# Mutating a minibinder against a nucleotidyltransferase domain

The target is a polymerase beta nucleotidyltransferase domain-containing protein from the PVC group of bacteria, and the sequence shown may be just one domain of it. The site combines a helix bearing acidic and hydrophobic side chains with a nearby strand and loops. The binder has 66 residues and meets this surface mainly through its first and third helices.

Target sequence: MSVNLDKLPQAVEALVRLGARRVILFGSAAECPEKANDIDLAVEGIPDSRILDADVELMKILECPFDLVSRDMSPRFYDIVRDYGRVLHG

Starting binder: MEDELKELRRNLRKFLNAIYKNGPDAISPETFEELVKSLKKFAERNPEYKEAIEKILEVLIKLFKQ

Modelled complex:
């Protein structure tokens, strides 16, 4: 299974509609897109009450392995990712 | 509650990623049924997430039965 990087702009747009002020790509897709097997995203601005809605959107859009990290739920991990990741929005 | 939501999301992601990487046969029917039960129990305990959980279940059923 290859990752669907062509869908990444759609995923970012959906996250922004749900309240994301910043979207960061991290992990293998950020470091070596040609060899990536999953898409790892981190967001800030989406409240916990809407995080499952964000998961649903990504499940529908990406159709490949992914992870979504929220600053509100995992603030220490998010801060680390912010330093290393590639900012896609915000 | 926050820990329960984190655990649910972790288990959901493991399930989805296993199917996308290895196909639906990588997951036993028993493991699928356990995930469905845990999602329904979470929605019962947390009604504000009920609609999102229902959408998640729809996607999971399609993926498992593909």
């Amino acid at each position: 299974m290859s990752v669907n990087l062509d869908k990444l702009p759609q995923a970012v747009e959906a996250l922004v509609r749900l309240g994301a002020r910043r979207v960061i790509l991290f992990g293998s897709a950020a470091e070596c897109p040609e060899k990536a097997n999953d898409i790892d995203l981190a967001v800030e601005g989406i409240p916990d009450s809407r995080i499952l809605d964000a998961d649903v959107e990504l499940m529908k859009i990406l159709e490949c392995p992914f992870d979504l990290v929220s600053r509100d739920m995992s603030p220490r991990f998010y801060d680390i990712v912010r330093d290393y990741g590639r900012v896609l929005h915000g | 509650m926050e820990d329960e939501l984190k655990e649910l999301r972790r288990n959901l992601r493991k399930f989805l990623n296993a199917i996308y990487k290895n196909g639906p046969d990588a997951i036993s029917p028993e493991t699928f049924e356990e995930l469905v039960k845990s999602l329904k129990k979470f929605a019962e305990r947390n009604p504000e997430y009920k609609e999102a959980i229902e959408k998640i279940l729809e996607v999971l059923i399609k993926l498992f039965k593909q």

Every structure and binding effect described here is computed rather than measured. Each step mutates the current lead, the best design so far, and is compared with it. All mutations are in the binder.

## Step 1: K62M

Is the K62M variant predicted to bind worse than the current lead? No, they are comparable. Position 62, on the binder's third helix, makes no lasting contact with the target as either lysine or methionine, which probably explains why removing its charge matters little. The starting design remains the lead.

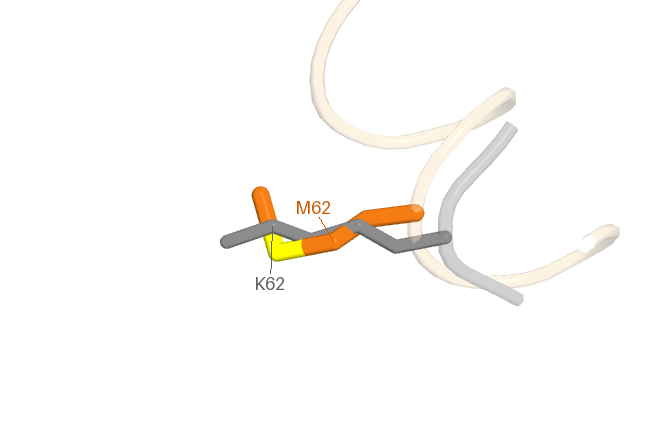
K62M, with no target residue near enough to draw; close-ups show the old side chain in gray, the new one in orange and target residues in blue. Here and below, any dashes link polar atoms that lie close in one sampled model; some don't hold up in repeat predictions, and the text doesn't count them.

## Step 2: A52E

In predicted binding, is A52E an improvement or a regression? A large regression, and it is dropped. The binder's small A52, on the third helix, rests against target L52. Glutamate still touches that leucine but brings its negative charge close to target D53, while binder I53 loses contact with the leucine. Repulsion and crowding are the likely causes.

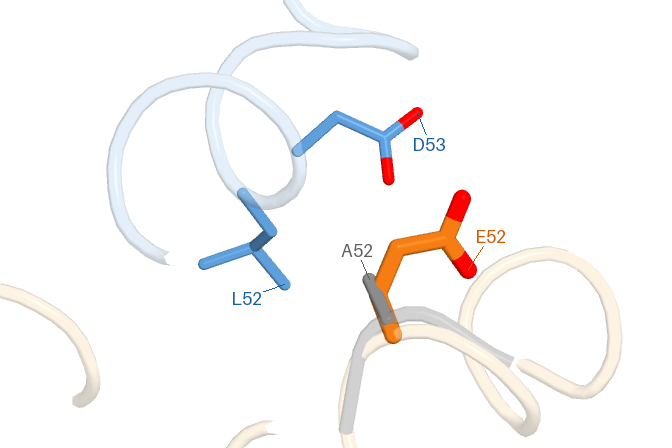
A52E beside target L52 and D53.

## Step 3: L16I, K21F and Y49R

Should we worry that L16I, K21F and Y49R might damage binding? Yes, it is predicted to worsen, so the lead stays. On the first helix, I16 keeps the leucine's contact with target M59, and F21 keeps target P65 while adding N37. On the third, R49 still touches target L52 and hydrogen-bonds to the backbone of D48, but loses S49. These modest shifts do not identify a culprit.

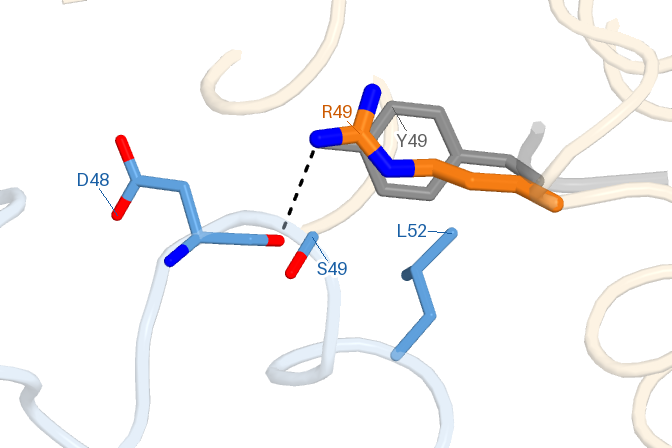
Y49R with target D48, S49 and L52.

## Step 4: R9Y, Y49K and L60K

Does the variant with R9Y, Y49K and L60K bind worse in the prediction? Yes, far worse, and it is discarded. The binder can no longer be placed reliably on the target. In the lead, R9 on the first helix lies against target I51, L52 and M73, forms a salt bridge with D55 and hydrogen-bonds to the backbone of L68. Tyrosine cannot supply that charge, but the mutations at binder Y49, beside target L52, and binder L60, which grazes target M59, may also contribute.

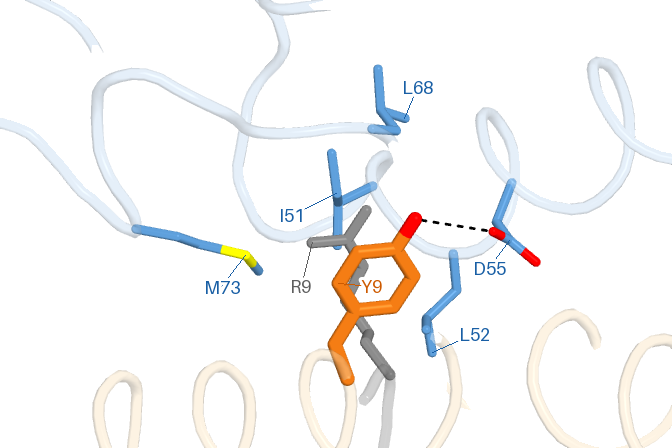
R9Y with target I51, L52, D55, L68 and M73.

## Step 5: I56S

Is I56S a predicted gain or loss against the current lead? A loss, so isoleucine stays. From the third helix, binder I56 fits against a hydrophobic patch of target L52, V56 and M59. Small, polar serine only brushes the last two. Binder A52 picks up target D53, but that apparently cannot replace the missing nonpolar bulk.

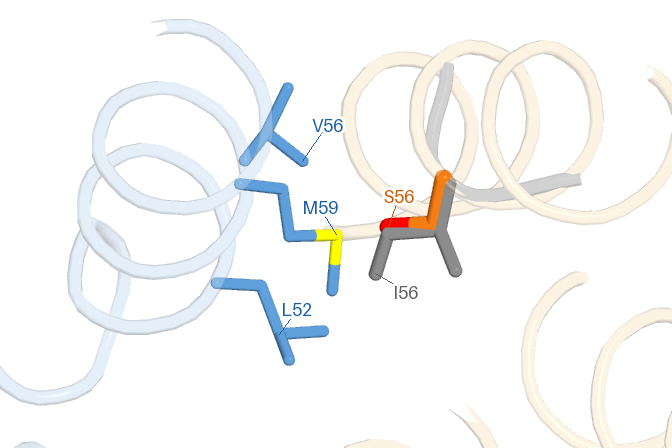
I56S facing target L52, V56 and M59.

## Step 6: R13K

Might R13K wreck binding? No, the prediction leaves it about the same, and the lead is unchanged. R13, on the first helix, forms salt bridges with target D55 and D67, and both touches F66 and hydrogen-bonds to its backbone. Lysine keeps the D67 bridge and bonds to the backbone of target L68 instead, while binder N17 loses its contacts with target P65 and F66. A positive charge reaching D67 may be enough here.

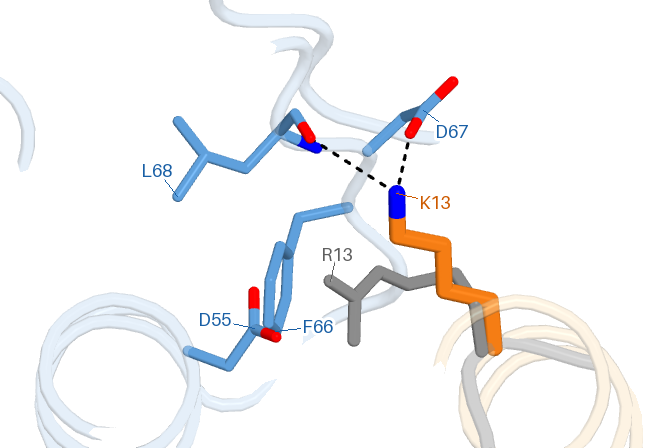
R13K among target D55, F66, D67 and L68.

## Step 7: R13V

Is R13V expected to bind worse than the current lead? Yes, and it is set aside. Short, uncharged valine forms no salt bridges and only skims target F66 and D67. Binder L16 gains contact with F66, while binder N17 loses its hydrogen bond to that residue's backbone. Together with the lysine result, this suggests that position 13 needs reach and positive charge.

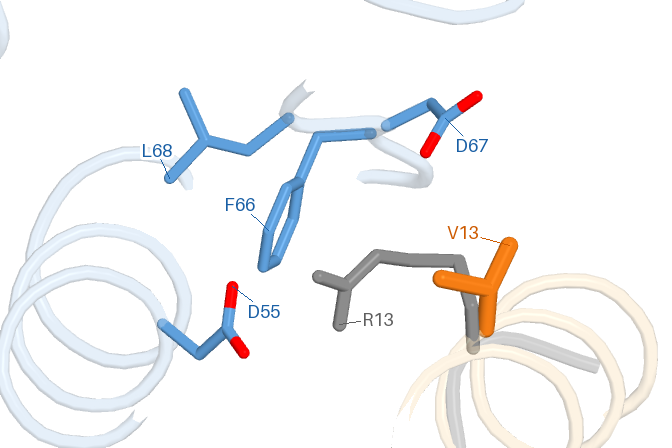
R13V with target D55, F66, D67 and L68.

## Step 8: Y20D

Does Y20D improve or weaken predicted binding? It weakens it greatly and is not kept. The ring of Y20, toward the end of the first helix, lies against target M1, E63, C64 and P65. With aspartate, the model finds no dependable arrangement for the complex. Losing the broad ring probably hurts, as may placing an acid near target E63.

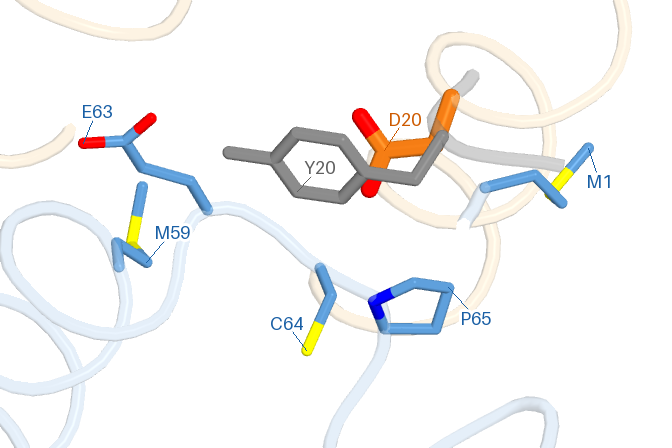
Y20D near target M1, M59, E63, C64 and P65.

## Step 9: E2D, K6F and V59P

Are E2D, K6F and V59P cause for concern? Yes, binding is predicted to worsen, and the lead stands. D2, like the glutamate it replaces, sits near the similarly charged target D48. F6 still touches target M73 but lacks the lysine's hydrogen bond to its backbone. P59 retains target M59, though binder I56 loses it. Proline may distort the third helix, but the effects cannot be separated.

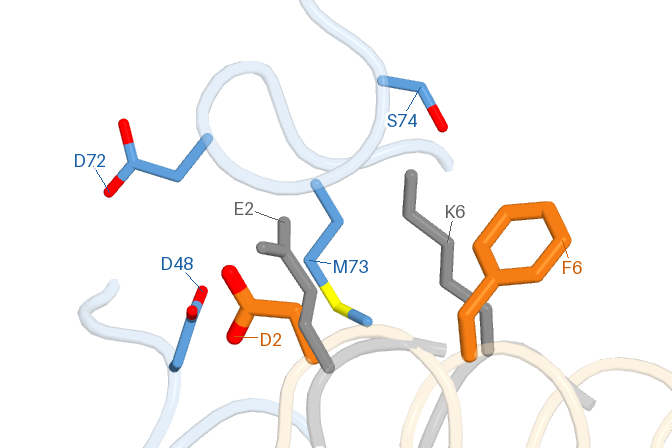
K6F and E2D with target D48, D72, M73 and S74.

## Step 10: F42W, A52P and I53M

Do F42W, A52P and I53M leave modelled binding worse off? No, it is comparable, so the lead is retained. W42, on the second helix, makes fuller contact with target L52 than phenylalanine does, while M53 makes less than isoleucine. P52 touches target L52 and D53 without bringing a charge. Binder L5 also gains target I51, and binder L16 gains target F66. Gains and losses may roughly cancel.

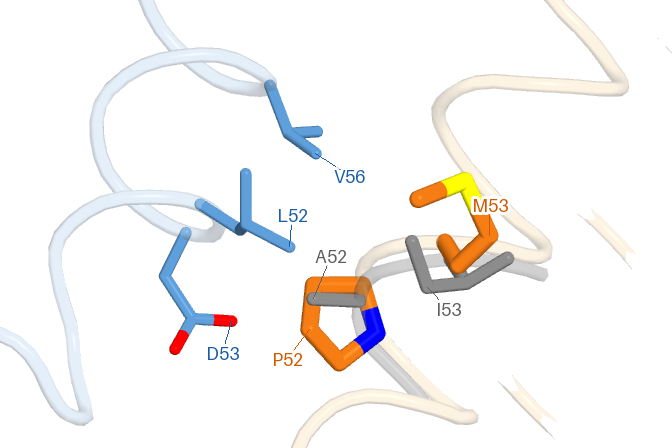
A52P and I53M beside target L52, D53 and V56.

## Step 11: K6R, F42L and L60D

Is the combination of K6R, F42L and L60D a predicted improvement or a regression? A large regression, and none is carried forward. R6 preserves the lysine's contacts with target M73, L42 grazes target L52 as phenylalanine does, and D60 loses a faint contact with target M59. Elsewhere, binder R13 loses its salt bridge to target D67, and binder Y49 its hydrogen bond to target D48. Those indirect losses may matter, but cannot be traced to one mutation.

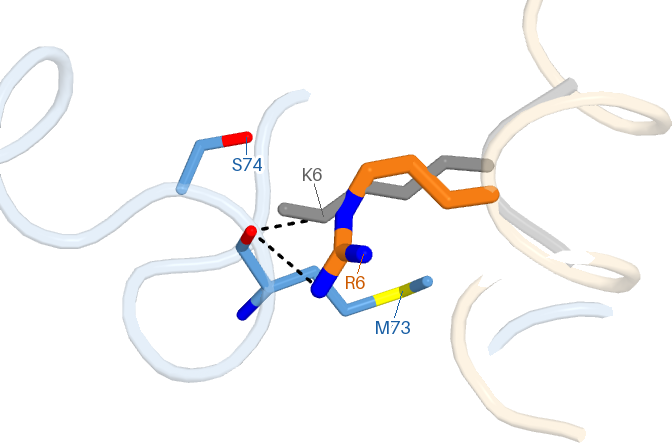
K6R with target M73 and S74.

## Step 12: Y49E

Should we fear for binding with Y49E? No, it is predicted to stay about level, and the lead keeps its tyrosine. Glutamate holds on to target L52 but gives up S49 and the hydrogen bond to the backbone of D48. Binder L5 gains target I51, and binder F42 settles against target L52 as binder I53 leaves it. The tyrosine's particular contacts appear dispensable.

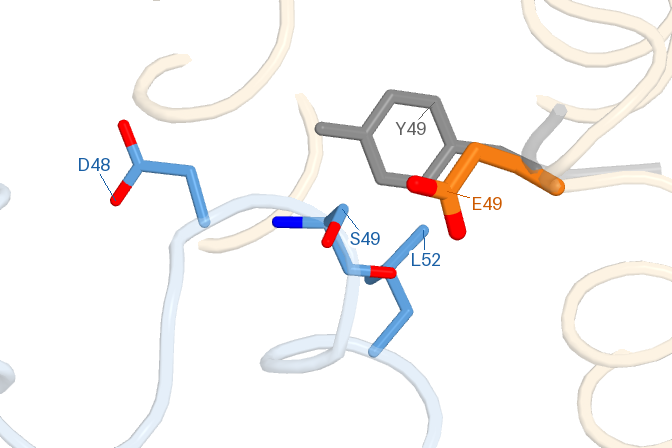
Y49E with target D48, S49 and L52.

## Step 13: R9F

Is R9F worse than the current lead in predicted binding? Yes, far worse, so arginine stays. No trustworthy placement of the binder emerges. Phenylalanine could in principle suit target I51, L52 and M73, but its ring offers neither a salt bridge to D55 nor a hydrogen bond to the backbone of L68. Those polar links are probably central.

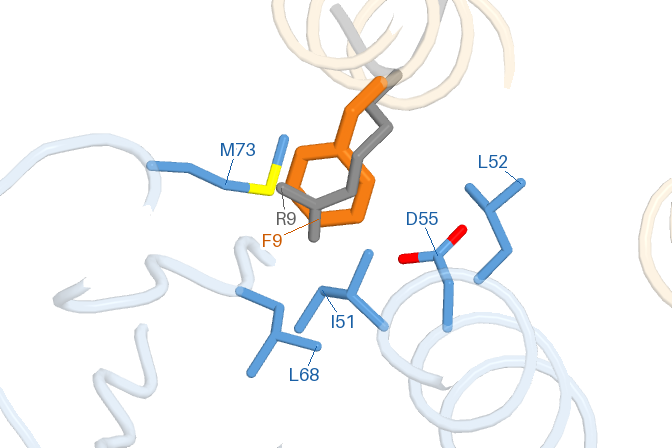
R9F amid target I51, L52, D55, L68 and M73.

## Step 14: R9L

Is R9L a predicted advance or a setback? A severe setback, and it too is discarded. The binder's position is again uncertain. Since leucine is smaller than phenylalanine, ring bulk is unlikely to be the whole problem. Every replacement tried at position 9 lacks arginine's long reach and positive charge toward target D55.

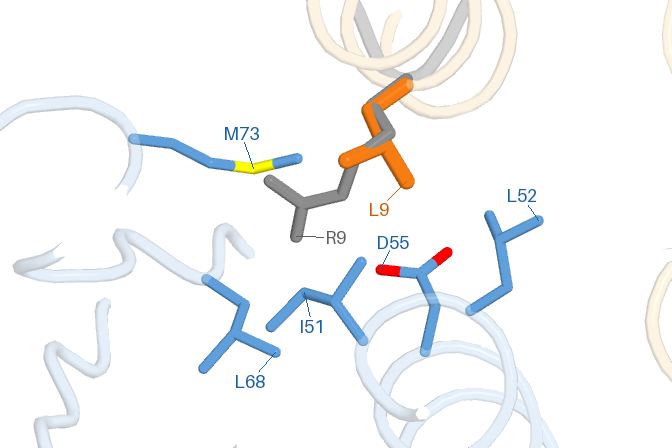
R9L with target I51, L52, D55, L68 and M73.

## Step 15: L5R, R9F and I56V

Could L5R, R9F and I56V spoil binding? Yes, it is predicted to fall sharply, and the lead is unchanged. The complex cannot be modelled with confidence. L5R puts a charge where leucine meets target L52 and M73, and I56V trims the side chain facing target L52, V56 and M59. Because R9F alone causes a large drop, little can be inferred about its companions.

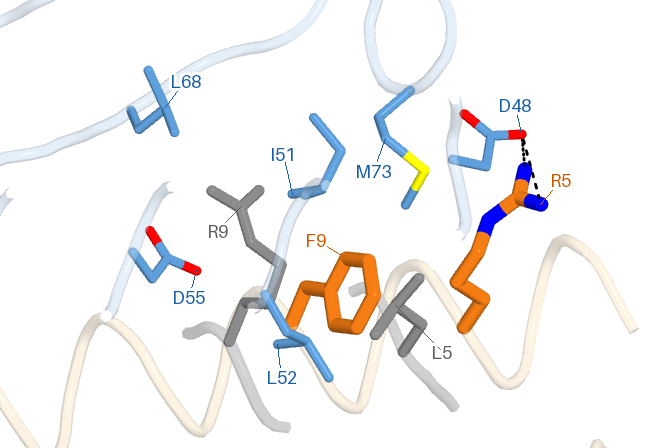
R9F and L5R near target D48, I51, L52, D55, L68 and M73.

## Step 16: L5F, N17D and Y20D

Is the variant with L5F, N17D and Y20D computed to bind worse? Yes, much worse, and it is dropped. No reliable binding position is found. L5F enlarges the side chain facing target L52 and M73, and N17D puts an acid where asparagine touches target P65 and bonds to the backbone of F66. Y20D alone is similarly damaging, so the others cannot be judged.

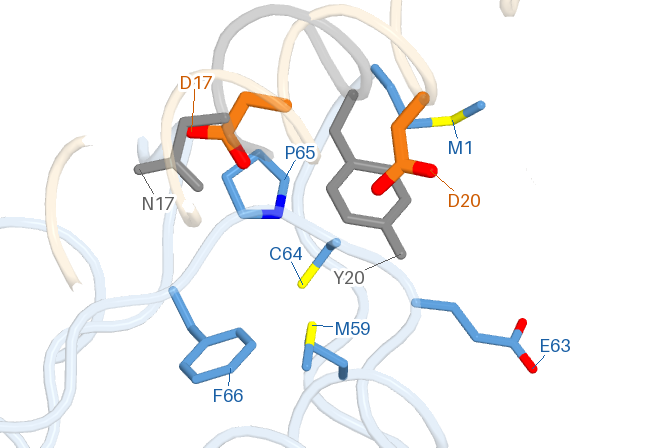
Y20D and N17D with target M1, M59, E63, C64, P65 and F66.

## Step 17: V59I

In predicted binding, is V59I an improvement or a regression? An improvement, and it becomes the current lead. Binder V59, on the third helix, touches target M59. Isoleucine keeps that contact and also reaches target K60. Its extra carbon probably extends the nonpolar contact along the target helix.

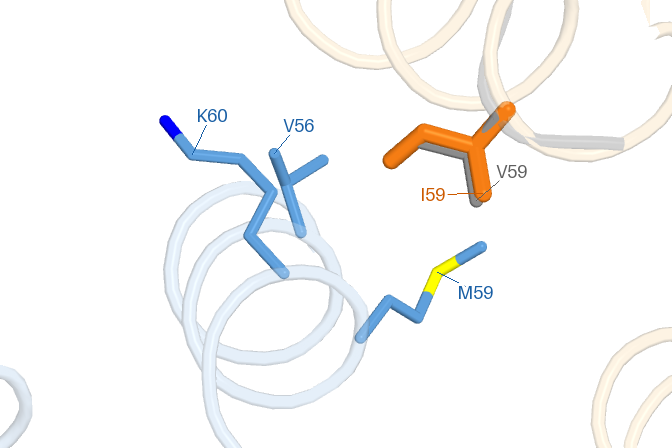
V59I facing target V56, M59 and K60.

## Step 18: L12I, N17K and K65N

Should we worry about adding L12I, N17K and K65N to the V59I lead? No, binding is predicted to improve, and all three are carried forward. I12 gives up the leucine's contact with target M59. K17 still touches target P65 but loses the hydrogen bond to the backbone of F66. Position 65 of the binder has no lasting target contact before or after. Binder R9 also loses target M73, and binder K21 loses target P65. The contacts do not explain the gain, and no single mutation can be credited.

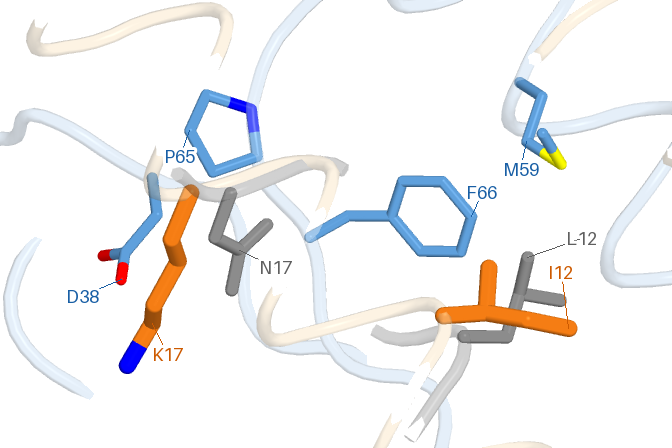
N17K and L12I with target D38, M59, P65 and F66.

## Step 19: E2R

Is E2R predicted to bind worse than the current lead? No, they are comparable, so E2 stays. At the start of the first helix, arginine turns a like-charge pairing with target D48 into a salt bridge and hydrogen-bonds to the backbone of target D72. Binder R9 regains target M73, and binder Y49 adds contact with D48. These attractive contacts bring no clear benefit, perhaps because the helix tip is flexible and exposed to water.

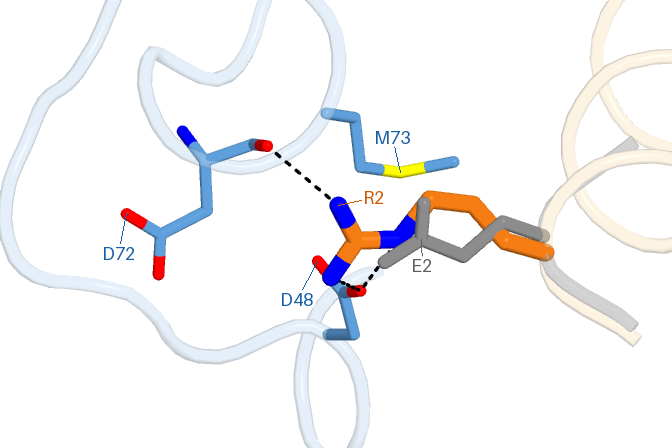
E2R with target D48, D72 and M73.

## The final design

The best design overall carries V59I from step 17 and L12I, N17K and K65N from step 18. Its predicted binding is far better than that of the starting design, and its interface is modelled with confidence.

Final binder: MEDELKELRRNIRKFLKAIYKNGPDAISPETFEELVKSLKKFAERNPEYKEAIEKILEILIKLFNQ

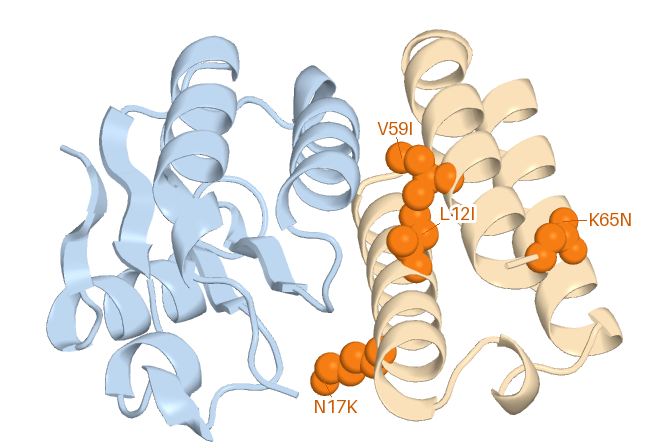
The whole final complex, with the target in pale blue, the binder in pale orange and the side chains that differ from the start as orange spheres.

## What this target wants from a binder

The predictions favor positive side chains on the first helix facing the target's acids. Arginine at binder position 9 pairs with target D55 and bonds to the backbone of L68, and either arginine or lysine at position 13 reaches target D67. Further along, they favor keeping binder Y20 against the target loop from E63 to P65.

On the third helix, they favor hydrophobic bulk, with binder I56 over target L52, V56 and M59, and binder I59 reaching target M59 and K60. Binder L5 and L16 add nonpolar contacts, though neither is tested alone. Positions 2, 49 and 62 each tolerate a very different side chain.

The predictions argue against nonpolar replacements at binder position 9, a short uncharged residue at 13, a small polar one at 56, and acids at 20 or 52, which lie near target E63 and D53 respectively.